The target is a coenzyme Q-binding protein COQ10 START domain-containing protein from Burkholderiales.

Target sequence: MSPTRFVLISRWRLHCPAPQVWALLTHLEGWPQWWPHVREVNIIKRSLPGQTGTHAQLTWQTALGYQLTIDALNTRTERHPDGHGEIEGQSNGDLRGHGLWLIDPVSPDVVDVTYRYQVELTRPWMRRFAPVLRGLFAWNHFTVMRAGAIGMARRLRCEVSEIANWRGGTA

Starting nanobody, numbered sequentially along the chain: QVQLAESGGGLVQPGGSLRLSCSASGGTFDYLIMGWYRQAPGKQRELVASIAPGPGSITNYADSVKGRFTISRDNVEKRVYLEMNNLKPEDTAVYYCNAIEDFTEYWGQGTQVTVSS

Computed backbone of the complex, before any changes:
Amino acid sequence: MSPTRFVLISRWRLHCPAPQVWALLTHLEGWPQWWPHVREVNIIKRSLPGQTGTHAQLTWQTALGYQLTIDALNTRTERHPDGHGEIEGQSNGDLRGHGLWLIDPVSPDVVDVTYRYQVELTRPWMRRFAPVLRGLFAWNHFTVMRAGAIGMARRLRCEVSEIANWRGGTA
Amino acid sequence: QVQLAESGGGLVQPGGSLRLSCSASGGTFDYLIMGWYRQAPGKQRELVASIAPGPGSITNYADSVKGRFTISRDNVEKRVYLEMNNLKPEDTAVYYCNAIEDFTEYWGQGTQVTVSS
């Protein structure tokens, strides 16, 4: 796999009902309130009812001291009667890729949240140094994701009992 | 699709109180983030209050209404309320019920609130 491309997977076990997690994830402008690394969310276009295409620009503060600006486009949002759900999107800007959230209720009060991010670096300095720095970039992503899990649990006044991170293809 | 209907607007004296109500249908209420926005003539629509689903029903308020307005939700009746106390002339606006479901935003038709002596 090219050193500028990553498959990054995180899974959180949260002790709260799935609808609360879903509502928090689909309310993009609320992310800065609970996700410490999300500095700003600007809704560019909100899709019409029954459609996809909501587009937001997110400013992320990395654990490495710099910021990333990423355009996120929601391309699929599906909820099933049993509470399972999927949120799919494309990202562009400082990172280009494809993201998939899976919300998997384990019980009425416990939900597993999985995020799979398939991504390529776009900034010239990041691409140039990726062979040396790819481990650090992956570490940053997982640090941001861990903070997200903890921030969500705090916001929802629930417990996170598991945070697992791995690179795709090696799990 | 979610459909929203507001009620409870009207004319009230400064210092008075009103309670707005919004009914939601057509969606899964347990998944909705509900809120109230307002728009005064010639101004941009602004958030007044929002309330998330679930235990604790996490709320947010605009600084201009903190301590005076209270948002609440009734998951059985599928309604959201805005209790407005100590009303001021600057609270005069059309108040809109808002819901977010699955990245999609829904709006009610609005209800007029006028604070005047």

All structures here are computed, so every effect on binding is a prediction, not a measurement.

## Design 1: position 31

The binder's Tyr31, in CDR1, rests against the target's Pro19, Trp22 and Arg79. What happens with methionine in place of Tyr31?

Result: The design ranks far lower than the starting baseline, with no reliable binding pose. A flexible chain probably cannot replace a flat ring against these residues. Tyrosine stays.

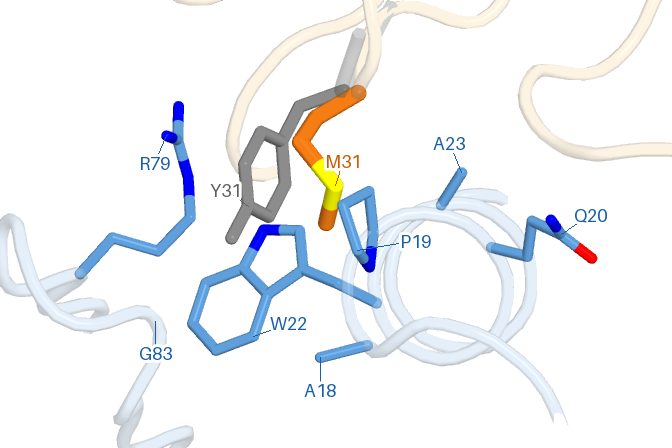
Methionine in place of Tyr31, overlaid on the baseline pose near target Pro19, Trp22 and Arg79, with the old side chain gray, the new orange and the target blue. Only one of the repeated predictions is pictured each time, with dashes for its possible hydrogen bonds; only those that persist from model to model count as bonds in the text.

## Design 2: position 33

Ile33, also in CDR1, touches the target's Ala23 and His27. What does valine in place of Ile33 do?

Result: Predicted binding is stronger, and this becomes the baseline. Valine keeps the same partners with one carbon fewer. It may fit more comfortably, but the contacts alone do not explain the gain.

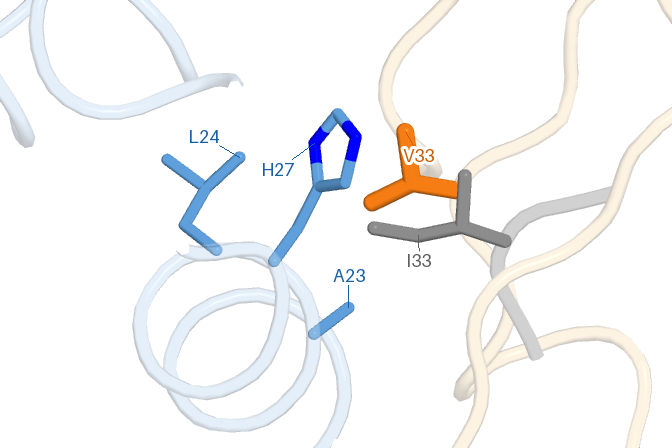
Valine in place of Ile33, beside target Ala23, Leu24 and His27.

## Design 3: positions 54, 102 and 106

Gly54 in CDR2 grazes target Gln20. In CDR3, Asp102 touches and hydrogen-bonds to target Trp22 and forms a salt bridge with Arg79, while Tyr106 lies against target Pro49. What follows from serine in place of both Gly54 and Asp102, with tryptophan in place of Tyr106?

Result: The combination ranks much worse and has no dependable pose, so it is dropped. Serine cannot form the salt bridge and tryptophan adds bulk, but their effects cannot be separated.

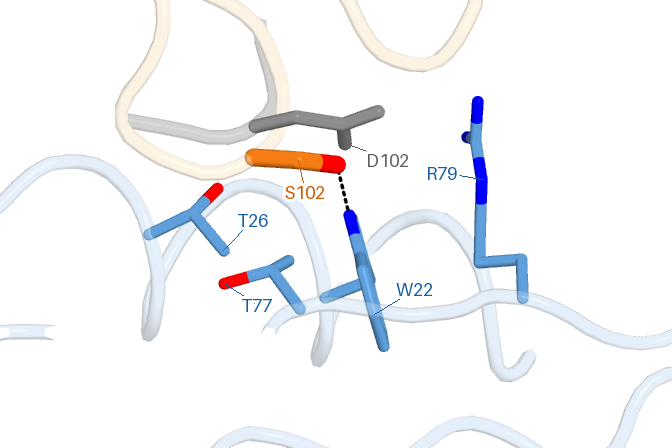
Serine in place of Asp102, near target Trp22, Thr26, Thr77 and Arg79.

## Design 4: positions 31, 33 and 105

Tyr31 meets target Pro19, Trp22 and Arg79, and Val33 meets Ala23 and His27. Glu105 forms a salt bridge with target Arg46 but sits near the like-charged Glu29. How about arginine in place of both Tyr31 and Glu105, with isoleucine in place of Val33?

Result: These mutations are expected to hurt badly, and no convincing pose emerges. Each new arginine would face a target arginine, so repulsion is a plausible cause. The baseline stands.

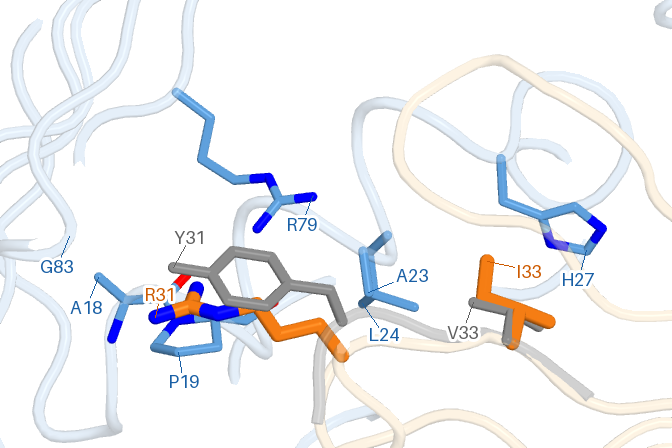
Arginine in place of Tyr31 and isoleucine in place of Val33, overlaid on the baseline pose near target Pro19, Ala23, His27 and Arg79.

## Design 5: positions 58, 102 and 105

Ile58 in CDR2 touches target Arg155 and Arg157, with a backbone hydrogen bond to the former. Asp102 and Glu105 pair with target Arg79 and Arg46. What comes of asparagine in place of Ile58, glycine in place of Asp102 and glutamine in place of Glu105?

Result: The set is predicted to stabilize the complex and is carried forward. Asn58 still touches Arg155, Gln105 still touches Arg46, and Gly102 just reaches target Thr26. Nearby, the binder's Thr104 gains target Leu48. Both salt bridges prove dispensable in this combination, perhaps because removing the repulsion from Glu29 compensates.

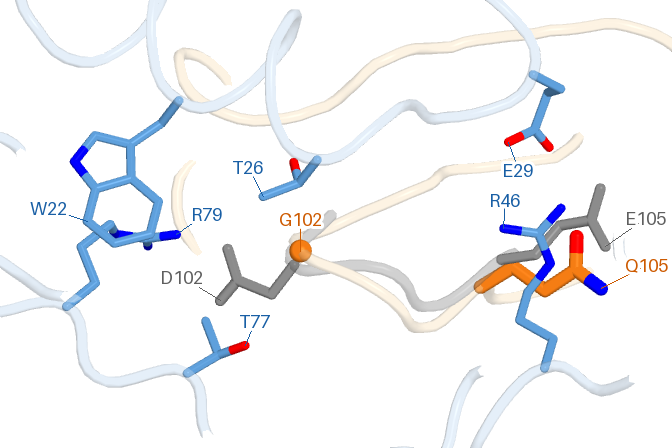
Glutamine in place of Glu105 and glycine in place of Asp102, near target Trp22, Glu29, Arg46 and Arg79.

## Design 6: position 56

Gly56 in CDR2 only brushes target Arg157. What is the effect of serine in place of Gly56?

Result: Predicted binding is far weaker, with no trustworthy pose, so glycine stays. So light a contact hardly explains this. The loop may need a backbone shape that glycine adopts more easily than other residues.

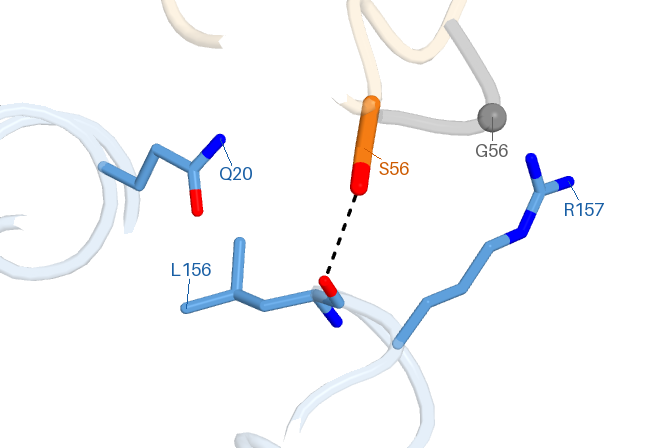
Serine in place of Gly56, near target Gln20, Leu156 and Arg157.

## Design 7: positions 54 and 102

Gly54 and Gly102 make only faint contact, with target Gln20 and Thr26 respectively. What happens with serine in place of Gly54 and leucine in place of Gly102?

Result: The pair ranks higher and becomes the baseline. Ser54 and the neighboring Pro55 settle against Gln20. Leu102 lies against target Trp22, Thr77 and Arg79, and both it and the binder's Phe103 make backbone hydrogen bonds to Thr26. Leucine plausibly covers the nonpolar parts of this patch, though neither mutation is tested alone.

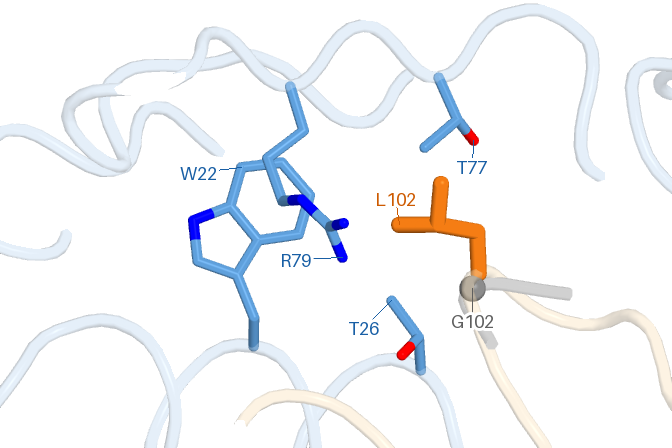
Leucine in place of Gly102, among target Trp22, Thr26, Thr77 and Arg79.

## Design 8: positions 31 and 54

Tyr31 still sits against target Pro19, Trp22 and Arg79, and Ser54 against Gln20. How does the binder fare with aspartate in place of both Tyr31 and Ser54?

Result: It ranks far lower, without a credible pose, and both mutations are discarded. Aspartate at 31 could attract Arg79, but that probably cannot repay the loss of a broad ring. Asp54 may also contribute.

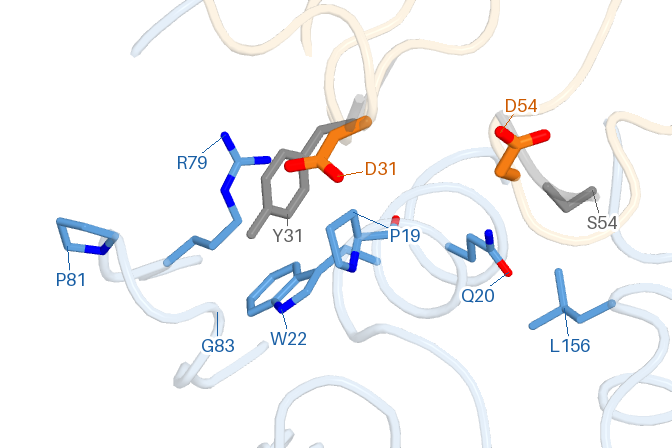
Aspartate in place of Tyr31 and Ser54, overlaid on the baseline pose near target Pro19, Gln20, Trp22 and Arg79.

## Design 9: positions 31 and 102

Tyr31 and Leu102 share the target's Trp22 and Arg79. What about histidine in place of Tyr31 and phenylalanine in place of Leu102?

Result: The pair is predicted to destabilize the complex severely, leaving the pose uncertain and the baseline unchanged. Histidine is smaller and more polar than tyrosine, and phenylalanine may crowd leucine's site. Either could be responsible.

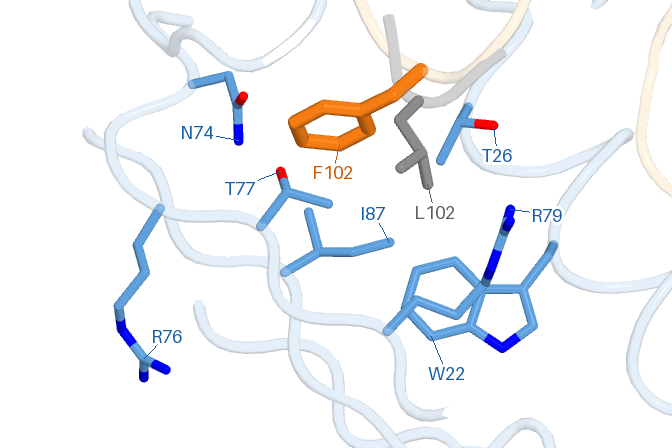
Phenylalanine in place of Leu102, overlaid on the baseline pose near target Trp22, Thr26, Thr77 and Arg79.

## Design 10: positions 56, 101 and 102

Gly56 skims target Arg157, Glu101 forms a salt bridge with target Arg79, and Leu102 touches Trp22, Thr77 and Arg79. What follows from lysine in place of Gly56, phenylalanine in place of Glu101 and isoleucine in place of Leu102?

Result: The design ranks much worse, has no reliable pose and is set aside. Losing Gly56 was costly by itself earlier, so the missing salt bridge and isoleucine's different branching cannot be judged here.

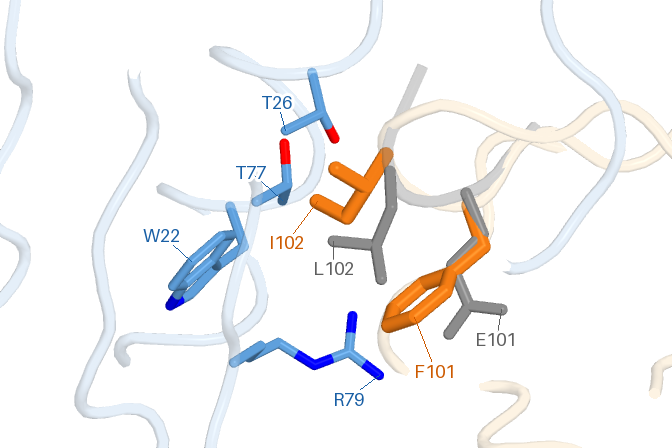
Isoleucine in place of Leu102 and phenylalanine in place of Glu101, overlaid on the baseline pose near target Trp22, Thr77 and Arg79.

## Design 11: positions 52, 54 and 58

In CDR2, Ala52 has no consistent partner, Ser54 touches target Gln20, and Asn58 touches target Arg155 and hydrogen-bonds to its backbone. What happens with isoleucine in place of Ala52 and glycine in place of both Ser54 and Asn58?

Result: Together they are expected to help, giving a new baseline. Ile52 reaches target Leu24 and Arg155, both glycines keep only glancing contacts, and the binder's Pro53 takes over from Pro55 against Gln20. The added hydrophobic contact is a likely benefit, though the glycines may also let the loop settle.

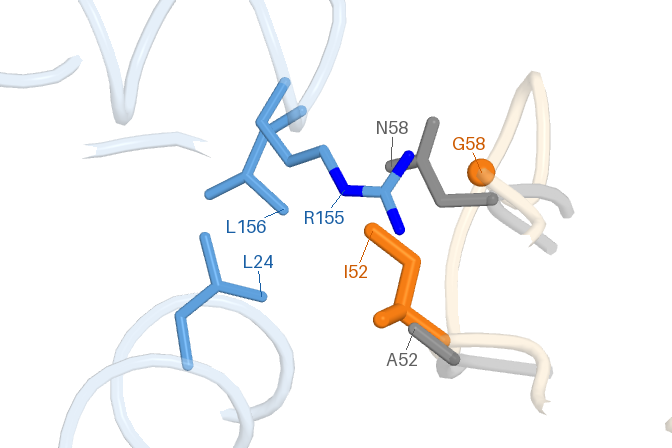
Glycine in place of Asn58 and isoleucine in place of Ala52, near target Leu24, Arg155 and Leu156.

## Design 12: positions 30, 58 and 100

Asp30 touches target Pro19, Gly58 grazes Arg155, and Ile100 rests on His27. What comes of glutamate in place of Asp30, histidine in place of Gly58 and valine in place of Ile100?

Result: Predicted binding is much weaker, so the baseline holds. Glu30 and Val100 keep their partners, while His58 hydrogen-bonds to Arg155 and touches it and Arg157. However, the binder's Pro53 loses Gln20, and its Thr59 loses a backbone hydrogen bond to Arg155. Histidine may displace CDR2, though it is not tested alone.

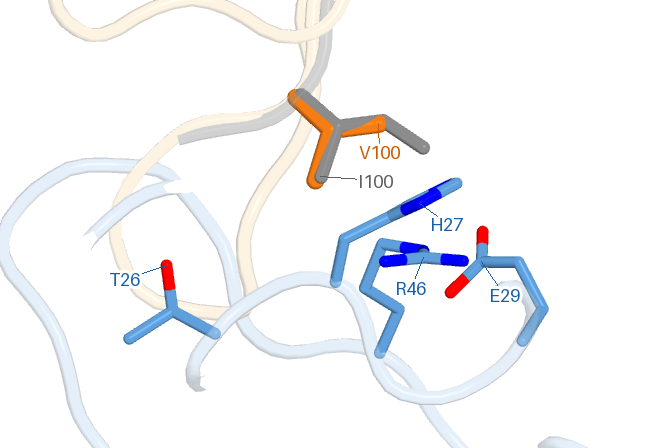
Valine in place of Ile100, near target Thr26, His27, Glu29 and Arg46.

## Design 13: position 58

Gly58 has just its slight contact with target Arg155. What does serine in place of Gly58 do?

Result: The design ranks far lower, and glycine is kept. Serine gains a hydrogen bond to the Arg155 backbone, yet Pro53 again loses target Gln20. Earlier baselines carried larger residues at 58, so the preference for glycine may depend on the loop's arrangement with Ile52.

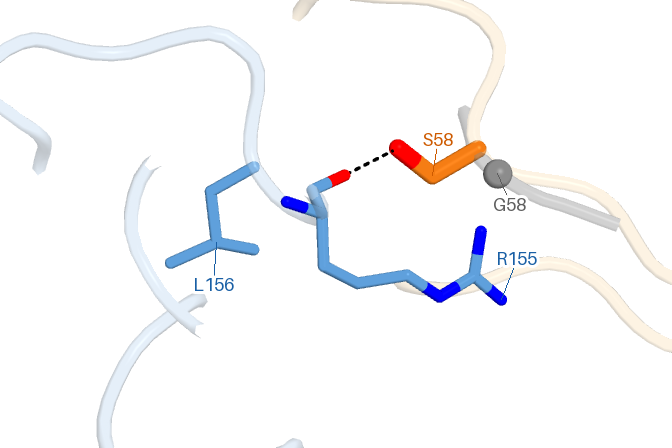
Serine in place of Gly58, beside target Arg155 and Leu156.

## Design 14: positions 31, 54 and 100

Tyr31 contacts target Pro19, Trp22 and Arg79, Gly54 brushes Gln20, and Ile100 touches His27. How about phenylalanine in place of both Tyr31 and Ile100, with leucine in place of Gly54?

Result: The design ranks worse and is not kept. Phe31 retains tyrosine's partners, consistent with a preference for a six-membered aromatic ring. Leu54 reaches target Leu156 and Arg157, and Phe100 adds Glu29 and Arg46. These wider contacts do not explain the decline.

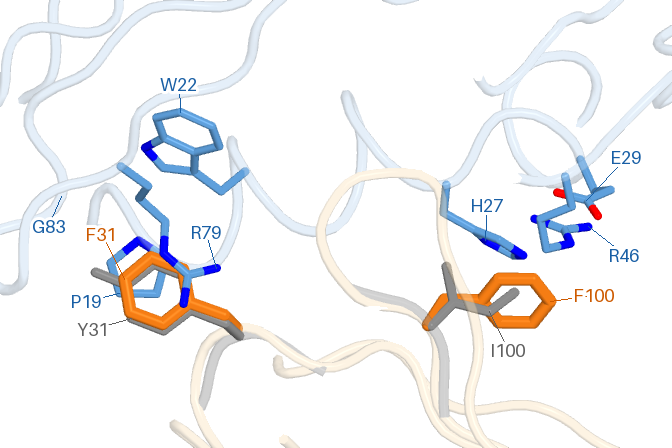
Phenylalanine in place of Tyr31 and Ile100, near target Pro19, Trp22, His27, Glu29, Arg46 and Arg79.

## Design 15: positions 55, 104 and 106

Pro55 lightly touches target Gln20 and Leu156. Thr104 lies along the target loop of Ser47, Leu48 and Pro49, and Tyr106 also meets Pro49. What happens with phenylalanine in place of both Pro55 and Tyr106, and proline in place of Thr104?

Result: The mutations are predicted to destabilize the complex greatly, no dependable pose is found, and the baseline remains. Removing one proline and adding another could reshape both CDR2 and CDR3.

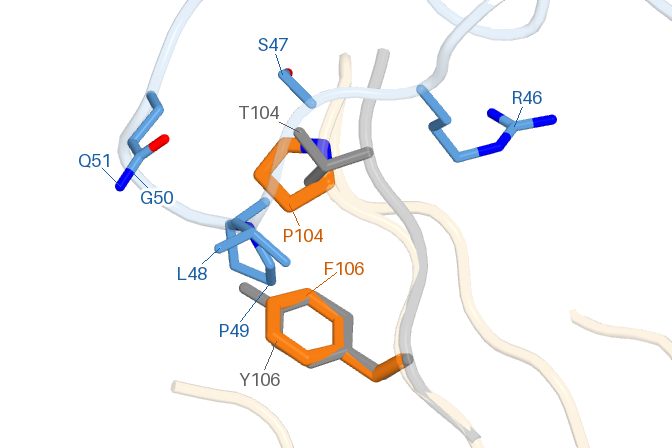
Proline in place of Thr104 and phenylalanine in place of Tyr106, overlaid on the baseline pose near target Arg46, Ser47, Leu48 and Pro49.

## What this target wants

Design 11 is the best overall, ranking far above the start with a confidently predicted interface. It differs from the start by Val33, Ile52, Gly58, Leu102 and Gln105.

Final sequence: QVQLAESGGGLVQPGGSLRLSCSASGGTFDYLVMGWYRQAPGKQRELVASIIPGPGSGTNYADSVKGRFTISRDNVEKRVYLEMNNLKPEDTAVYYCNAIELFTQYWGQGTQVTVSS

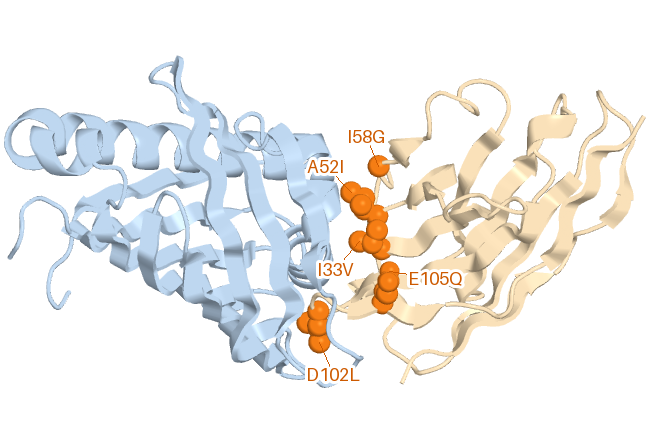
The final complex, with the target pale blue, the binder pale orange and side chains that differ from the start as orange spheres.

The predictions favor tyrosine at binder position 31 and leucine at 102 around the target's Trp22 and Arg79, with Glu101 supplying a salt bridge. They favor aliphatic side chains at 33, 52 and 100, against target Ala23, Leu24 and His27. The binder's Phe103, never varied, sits among target Thr26, Leu28, Thr54, Asn74 and Ile87. Thr104, a neutral Gln105 and Tyr106 cover the target loop from Arg46 to Pro49.

The predictions argue against trading Tyr31 for a flexible or charged residue, and against replacing Gly56 or, alongside Ile52, Gly58. An extra hydrogen bond or contact is not necessarily expected to help, especially when it appears to unsettle CDR2.